The target is the epsilon subunit of F0F1 ATP synthase from an Alphaproteobacteria bacterium.

Target sequence: MTKLQFELVSPEGSVLSAQVDSVRVPSSEGEFGALARHSPLMAIIATARDADSPVILEVSNDGTISQYQIEGGFVDVTPLSVSVLATQITKL

Starting binder sequence: MEEILEEFKEVLREMKENKNDGPATFVKMKSKLVSIFSRLVRNKKPSNHPYKVPVSEKNVKKLMEELEKIVEKIIEVLERKLEEEQ

Predicted structure:
């Protein structure tokens, strides 16, 4: 199974840099899953409409799901990597 | 980090100067932001593949405004971080 390089970054620094199985990205155009071999894509991260609808990024690795609440940013996807820059990141 | 902050500020100025431009300007600004972002993560530049999601004129102004807000917030966080290190 091909892993993909995932970078989760805030302006303050890197929060996570790891090889993972997949990432579910909450883009402004809808939520999508990124796996290895995903077509190149740039997207804007969704903005929460209120406190009851947080924007959640999910990372799946070896059967383990990690969740991060994120605020505003953008994502760059390539066939082997996903990089997310968000203005605020909180691991749940 | 001071270099990265200045680059984000330059893009924000350019976005404000070109706020009435069409979809091509939005794509250009987004590409510049991704380039700056790529240096933060030590990865190579985004793919050269030219595939882009189509963007209508109705959406471009709204998307550009959302992007400006994101950049302004990034700048604010970077400035705060620099002040805390003093």
């Amino acid at each position: 199974m091909t892993k993909l390089q995932f970078e989760l970054v805030s302006p303050e620094g890197s929060v996570l840099s790891a090889q993972v199985d997949s990432v579910r990205v909450p883009s402004s155009e809808g939520e999508f899953g990124a796996l290895a071999r995903h077509s190149p894509l740039m997207a804007i991260i969704a903005t929460a409409r209120d406190a009851d609808s947080p924007v959640i990024l999910e990372v799946s690795n070896d059967g383990t799901i990690s969740q991060y609440q994120i605020e505003g940013g953008f994502v760059d996807v390539t066939p082997l990597s996903v990089s997310v820059l968000a203005t605020q990141i909180t691991k749940l | 980090m001071e270099e990265i902050l200045e680059e984000f500020k330059e893009v924000l100025r350019e976005m404000k100067e070109n706020k009435n431009d069409g979809p091509a300007t939005f794509v250009k600004m987004k590409s510049k932001l991704v380039s700056i972002f790529s240096r933060l993560v030590r990865n190579k530049k985004p793919s050269n593949h030219p595939y882009k999601v189509p963007v209508s004129e109705k959406n471009v102004k709204k998307l550009m405004e959302e992007l400006e807000k994101i950049v302004e917030k990034i700048i604010e966080v970077l400035e705060r971080k620099l002040e805390e290190e003093q």

All structures and binding effects here are model predictions, and experiments might show otherwise.

The first round makes Arg80Lys in the binder's third helix, where the arginine has no steady contact with the target. Predicted affinity is unchanged. The lysine makes no lasting contact either, and although neighboring Lys81 loses a hydrogen bond to the target's Glu12 backbone, the charge-preserving swap seems immaterial. The starting design remains the parent sequence.

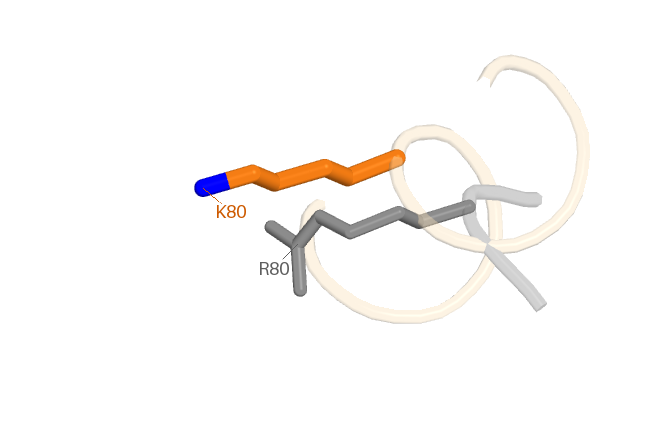
Arg80Lys, with no target residue close enough to draw; close-ups show old side chains in gray, new ones in orange and target residues in blue. Each close-up shows one of several predicted models, with close polar atoms joined by dashes; some don't hold up in repeat predictions, and the text doesn't count them.

Next is His49Tyr, in the loop between the binder's second and third helices, where the histidine rests on the target's Pro40. The variant is predicted to outperform the parent sequence. Tyr49 also reaches Leu41, Asp76 and Thr78, and the pose shifts, letting the binder's Lys44 form a salt bridge with Asp76. The larger ring probably seats the loop better, and it is kept.

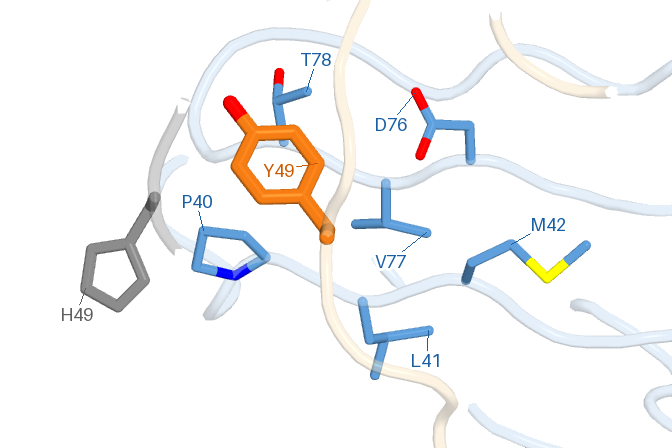
His49Tyr, with the old binder laid onto the new pose, near the target's Pro40, Leu41, Asp76 and Thr78.

Lys52Arg changes a loop residue that lies against the target's Phe32, Leu41 and Ala43 and hydrogen-bonds to Met42, backbone to backbone. Carrying it, the design is probably a weaker binder than the parent sequence. The arginine only grazes Leu41, and both the backbone bond and Lys44's salt bridge disappear, suggesting that the loop has come unseated. Lysine stays.

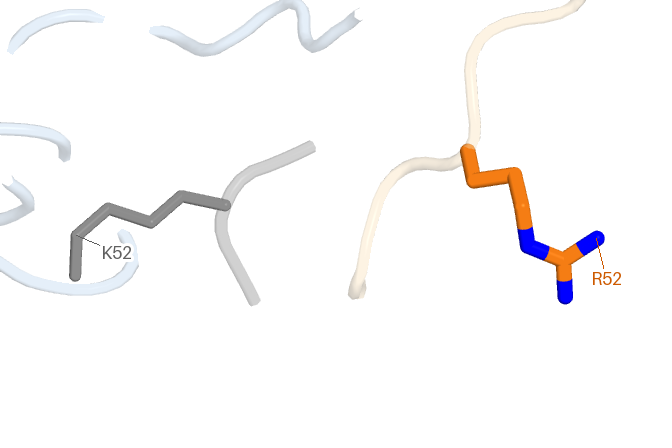
Lys52Arg, with the old binder laid onto the new pose and no target residue near enough to show.

Round four combines Lys30Met + Pro54Leu + Val77Ile. Lys30, in the second helix, touches the target's Met42, Pro54 in the loop has no stable partner, and Val77 in the third helix meets Pro11 and Glu12. The modelled binder appears to bind more tightly. In a shifted pose, Met30 adds Ala43, Ile77 adds Thr87, and Leu54 nestles against Glu29, Phe32, Leu41 and Ala43 while bonding to the Met42 backbone. Unlike proline, leucine has an amide hydrogen to donate, which may help, but the credit cannot be divided. All three are carried forward.

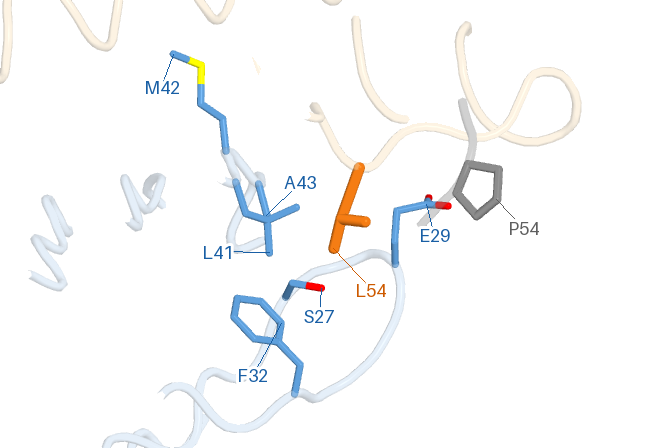
Pro54Leu, with the old binder laid onto the new pose, among the target's Glu29, Phe32, Leu41, Met42 and Ala43.

Then comes Phe37His + Tyr51Phe + Lys81Leu. Phe37, in the second helix, covers the target's Val9, Phe74 and Ser83 through Leu85. The loop's Tyr51 lies along Pro40 through Met42 and hydrogen-bonds to Asp76, while Lys81 bonds to the Glu12 backbone. For predicted binding, the combination is detrimental. His37 retains only Phe74 and Leu85, Phe51 only Pro40, and Leu81 touches Glu12 without bonding. Burying a polar ring or removing either hydrogen bond could be responsible, and the set is dropped.

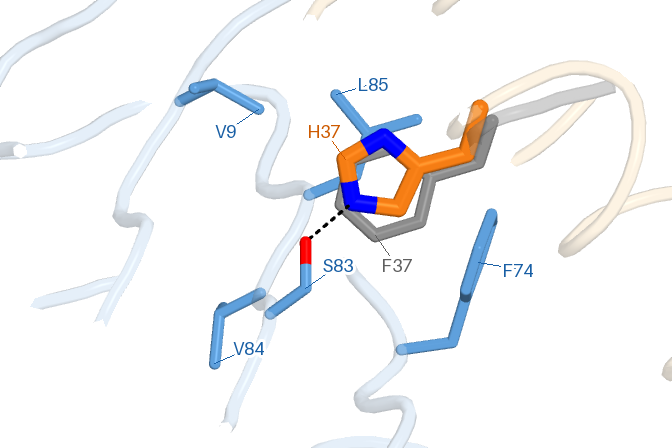
Phe37His beside the target's Val9, Phe74, Ser83, Val84 and Leu85.

Lys62Met alters a third-helix position with no persistent target contact. The variant likely ranks alongside the parent sequence as a binder. Methionine finds no partner either, which presumably explains the indifference, and it is not adopted.

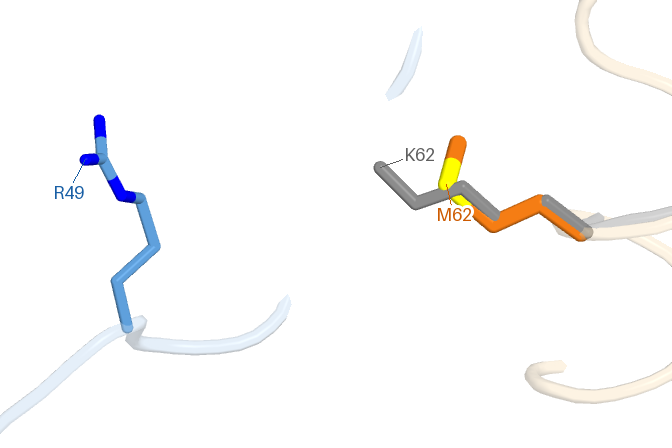
Lys62Met near the target's Arg49.

One turn along, Glu66Arg replaces a glutamate that hydrogen-bonds to the target's Ser28. Computed affinity holds level. Arginine merely brushes Ser28 and Thr47, so the original bond seems to be worth little. The parent sequence stands.

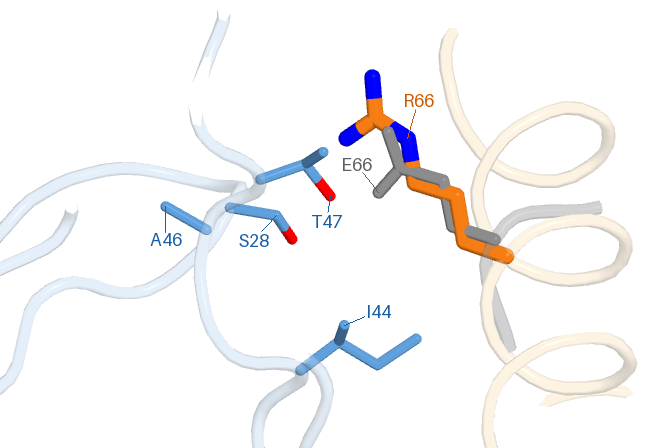
Glu66Arg near the target's Ser28, Ile44, Ala46 and Thr47.

Back in the loop, Ser56Arg replaces a serine hydrogen-bonded to the target's Glu29. In the model, this binder performs like the parent sequence. Arg56 leans on Glu29 and bonds to it through the backbone, but forms no salt bridge, so the added charge may go unused. Serine is retained.

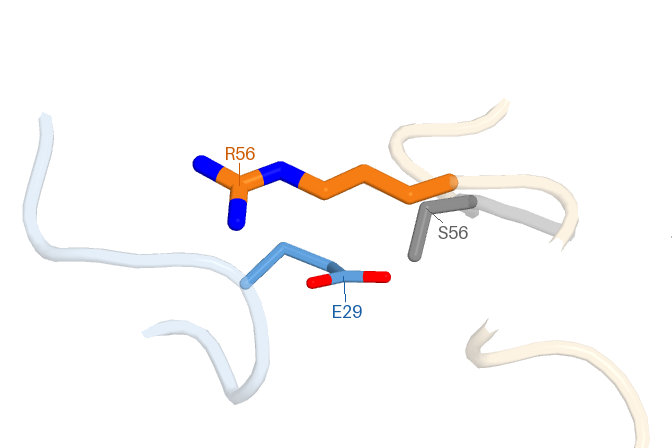
Ser56Arg beside the target's Glu29.

Leu33Phe sits in the second helix, where leucine presses against the target's Phe74. With it, the design is expected to be a weaker binder than the parent sequence. The ring still meets only Phe74, while its neighbors rearrange: Met30 trades Met42 for Ile44, Val34 leaves Asp76, and Phe37 trades Val9 for Pro11. The extra bulk probably disturbs the helix's fit, and leucine stays.

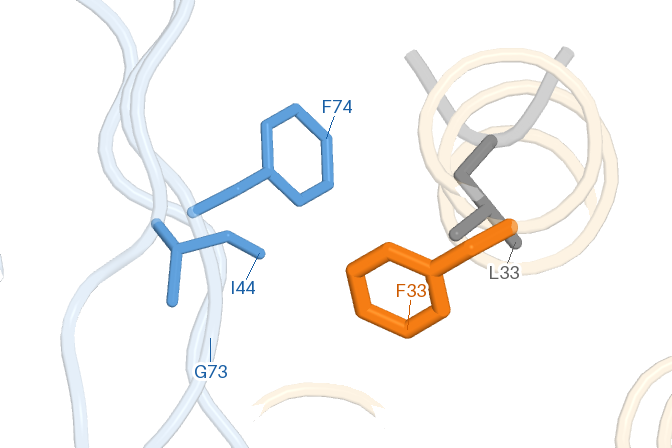
Leu33Phe beside the target's Ile44, Gly73 and Phe74.

Round ten brings Met30Phe + Val53Leu + Val55Thr. Met30 contacts the target's Met42 and Ala43; in the loop, Val53 touches Met42 and Val55 skims Glu29. The binder appears, by prediction, to hold the target less tightly. Phe30 adds Phe74 and the other two keep their partners, but the binder's Ser56 and Asn59 lose their hydrogen bonds to Glu29. Crowding around Met42 might displace the loop, though no single substitution can be blamed. None is kept.

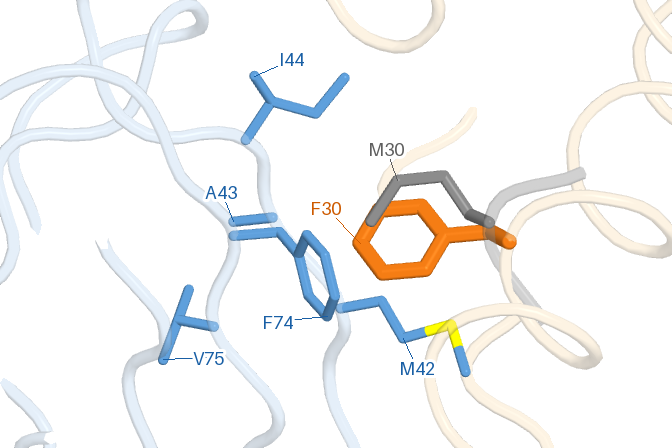
Met30Phe near the target's Met42, Ala43, Ile44 and Phe74.

Glu66Val again removes the glutamate bonded to the target's Ser28. As far as modelled binding goes, it is neutral. Valine makes only glancing contact with Ile44 and Thr47. With acidic, basic and nonpolar residues faring alike, this position looks peripheral, and the parent sequence is unchanged.

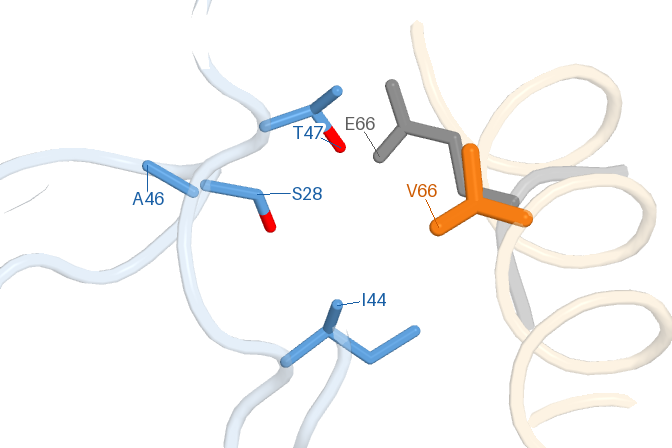
Glu66Val near the target's Ser28, Ile44, Ala46 and Thr47.

Next door, Leu67Tyr replaces a leucine that sits against the target's Ile44. The variant is predicted to rank far below the parent sequence. Tyr67 actually touches more, adding Gly73 and Phe74 and hydrogen-bonding to the backbones of Ile45 and Gly73. However, the binder's Met30, Val34 and Phe37 lose Ala43, Phe74 and Val9, respectively. The ring may act as a wedge that disrupts the second helix's packing, and it is discarded.

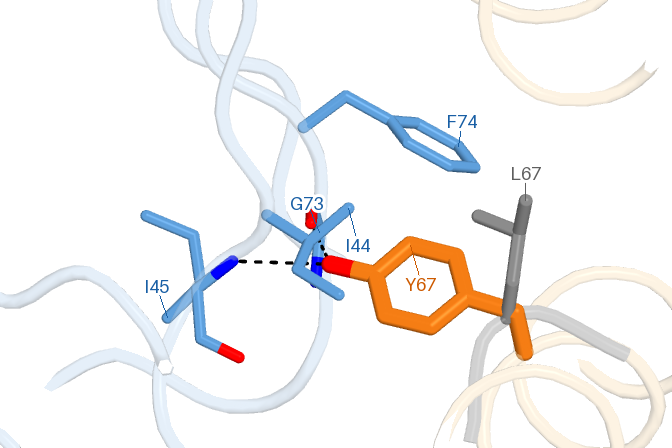
Leu67Tyr among the target's Ile44, Ile45, Gly73 and Phe74.

Tyr51Ala + Leu63Val + Ile77Ala shortens three side chains. Tyr51 spans the target's Pro40 through Met42 and bonds to Asp76, Leu63 in the third helix meets Glu29 and Ile44, and Ile77 meets Pro11, Glu12 and Thr87. Predicted affinity falls. Ala51 keeps just Pro40 and Met42, Val63 just Ile44, and Ala77 just Pro11. Thinner packing and the missing hydroxyl are plausible causes, and the longer residues stay.

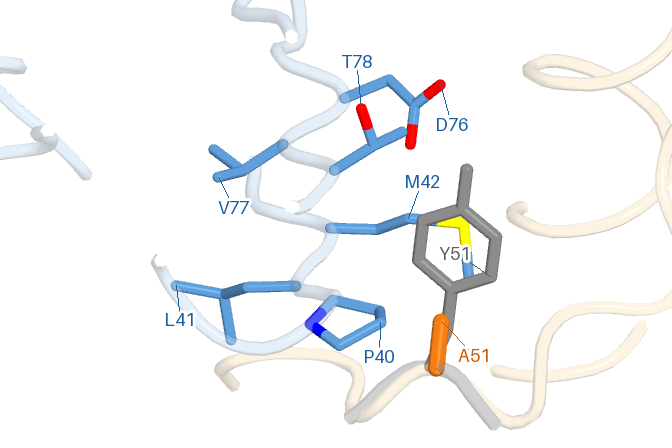
Tyr51Ala beside the target's Pro40, Leu41, Met42 and Asp76.

Round fourteen is Phe37Trp + Tyr51Phe + Leu78Tyr. Phe37 lies on the target's sheet around Phe74 and Leu85, Tyr51 bonds to Asp76, and Leu78 in the third helix touches Pro11. The computed binder underperforms the parent sequence. Trp37 loses Val9, Phe51 loses Leu41 and Asp76, and Tyr78 gains nothing, so the set is dropped. Every variant lacking the Tyr51 hydroxyl so far has fared worse, though always with other substitutions present.

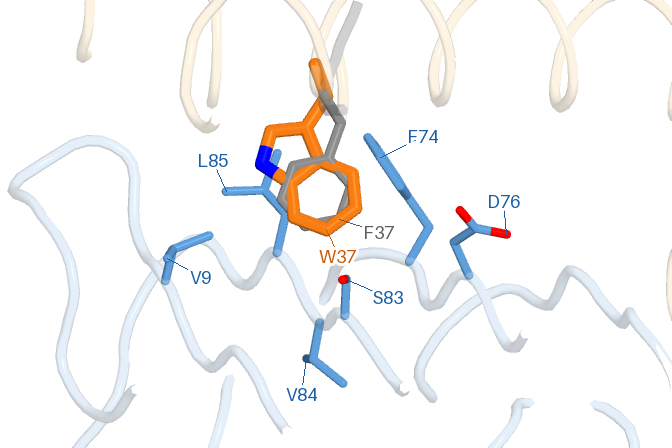
Phe37Trp against the target's Val9, Phe74, Ser83, Val84 and Leu85.

Phe37Leu then changes that position alone, replacing the ring that contacts the target's Val9, Phe74 and Ser83 through Leu85. The result is probably a stronger binder than the parent sequence. Leu37 holds Phe74, Ser83 and Leu85, while the binder's Phe8 now reaches Leu85 and its Val41 reaches Val9. A smaller nonpolar side chain may let the surrounding residues settle closer, which would fit the histidine and tryptophan results too. Leucine is carried forward.

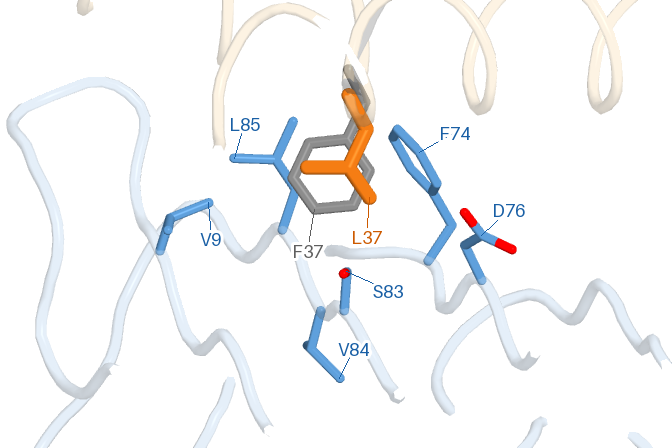
Phe37Leu against the target's Val9, Phe74, Ser83, Val84 and Leu85.

Val53Phe enlarges a loop residue resting on the target's Met42. The modelled binder appears to bind less tightly. Phe53 still touches only Met42, and the binder's Ile70 loses Ile44, which hardly explains the decline. Valine stays.

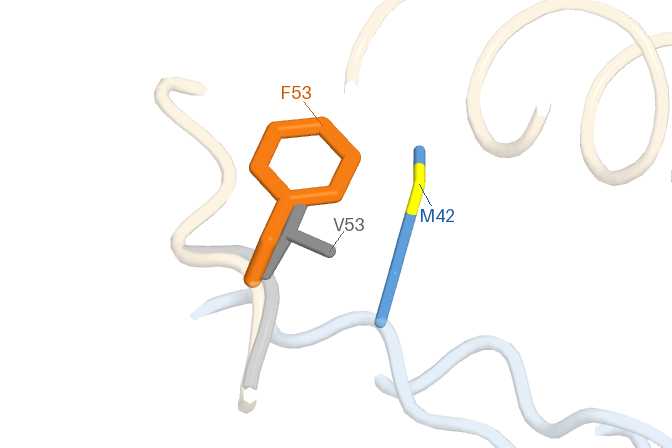
Val53Phe beside the target's Met42.

Next is Ser38Lys + Pro50Lys + Lys52Arg. Ser38, in the second helix, grazes the target's Asp76, and Pro50 grazes Pro40. Lys52 now touches Leu41 and pairs its backbone with Pro40 and Met42. Together the substitutions are predicted to benefit binding. Lys38 forms a salt bridge with Asp76, positions 50 and 52 keep their contacts, and the binder's Arg42 picks up Glu7 and Ser17. The salt bridge is an attractive explanation, but it is not tested alone. Arg52, unfavorable earlier, preserves the backbone pairing in this altered loop. All three join the parent sequence.

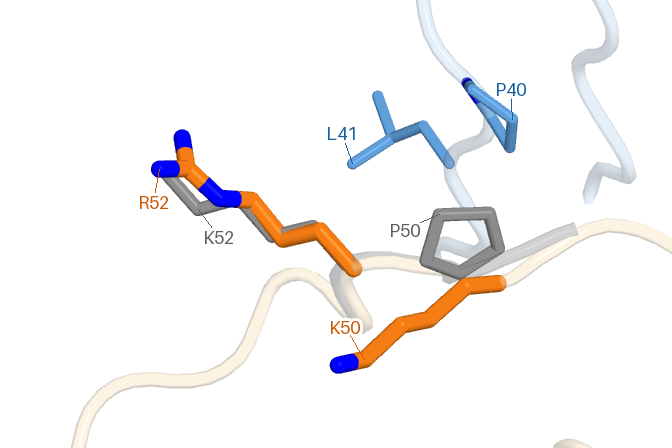
Lys52Arg and Pro50Lys beside the target's Pro40 and Leu41.

Leu40Met + Asn59His + Glu68Ile follows. Leu40, in the second helix, skims the target's Val9 and Leu85; in the third, Asn59 hydrogen-bonds to Glu29 and Glu68 has no steady partner. The variant likely ranks level with the parent sequence as a binder. Met40 settles on Leu85, His59 preserves the bond, and Ile68 stays out of contact. The interface seems little altered, and none is adopted.

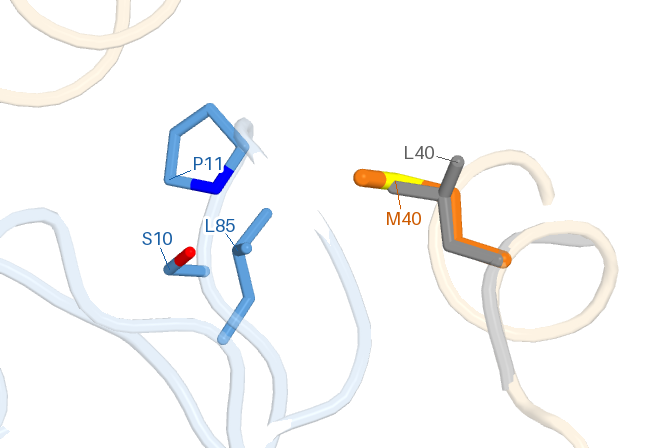
Leu40Met near the target's Ser10, Pro11 and Leu85.

Round nineteen makes Ser31Ile + Val53Phe + Ser56Lys. Ser31, in the second helix, brushes the target's Met42, Val53 rests on it, and Ser56 bonds to Glu29. Predicted affinity stays about the same. Ile31 and Phe53 find no new partners, and Lys56 bonds to Glu29 through its backbone, as arginine did. New contacts from the binder's Lys45 to Leu80 and Leu54 to Leu41 might offset the earlier cost of Phe53, but that is uncertain. The parent sequence is retained.

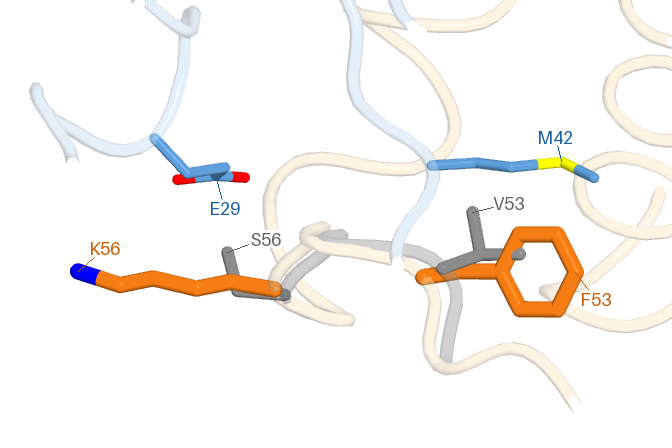
Val53Phe and Ser56Lys beside the target's Met42 and Glu29.

The best design is the one from round seventeen, carrying Lys30Met + Phe37Leu + Ser38Lys + His49Tyr + Pro50Lys + Lys52Arg + Pro54Leu + Val77Ile. It is predicted to bind far better than the start, with a confidently modelled interface.

Final binder sequence: MEEILEEFKEVLREMKENKNDGPATFVKMMSKLVSILKRLVRNKKPSNYKYRVLVSEKNVKKLMEELEKIVEKIIEILERKLEEEQ

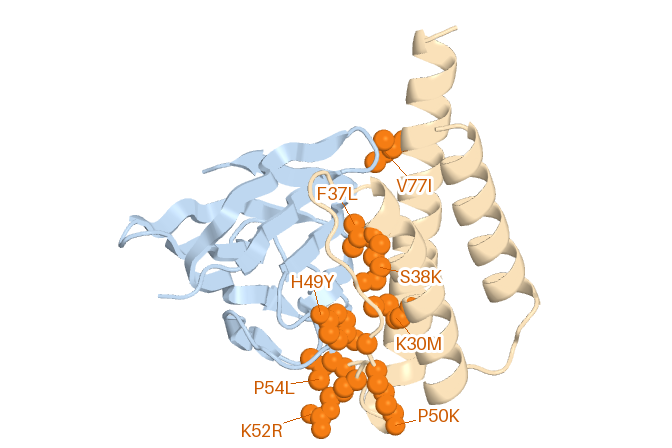
The final complex, with the target pale blue, the binder pale orange and side chains that differ from the start as orange spheres.

The predictions favor a binder that covers the target's nonpolar surface with moderately sized aliphatic side chains. From the second helix, Met30, Leu33, Val34 and Leu37 surround the target's Phe74 and extend to Met42 and Leu85. From the third, Leu63, Leu67 and Ile70 cover Ile44, while Ile74, Ile77 and Leu78 gather around Pro11.

In the binder's loop, they favor tyrosines at 49 and 51 over the target's Pro40, and backbone pairing from positions 52 and 54 with the stretch from Pro40 to Met42, with leucine at 54 reaching Phe32. The target's Asp76 is well served in the model by the Tyr51 hydroxyl and a positive charge at 38, although neither is tested in isolation. Positions 62, 66 and 80 look tolerant, and a positive charge at 56 brings no predicted gain.

The main thing the predictions disfavor is aromatic bulk in the helical contact surface, at 33, at 37 and above all at 67, even when it adds contacts. Phenylalanine at 53 offers no advantage, and trimming 51, 63 and 77 together is also predicted to weaken binding.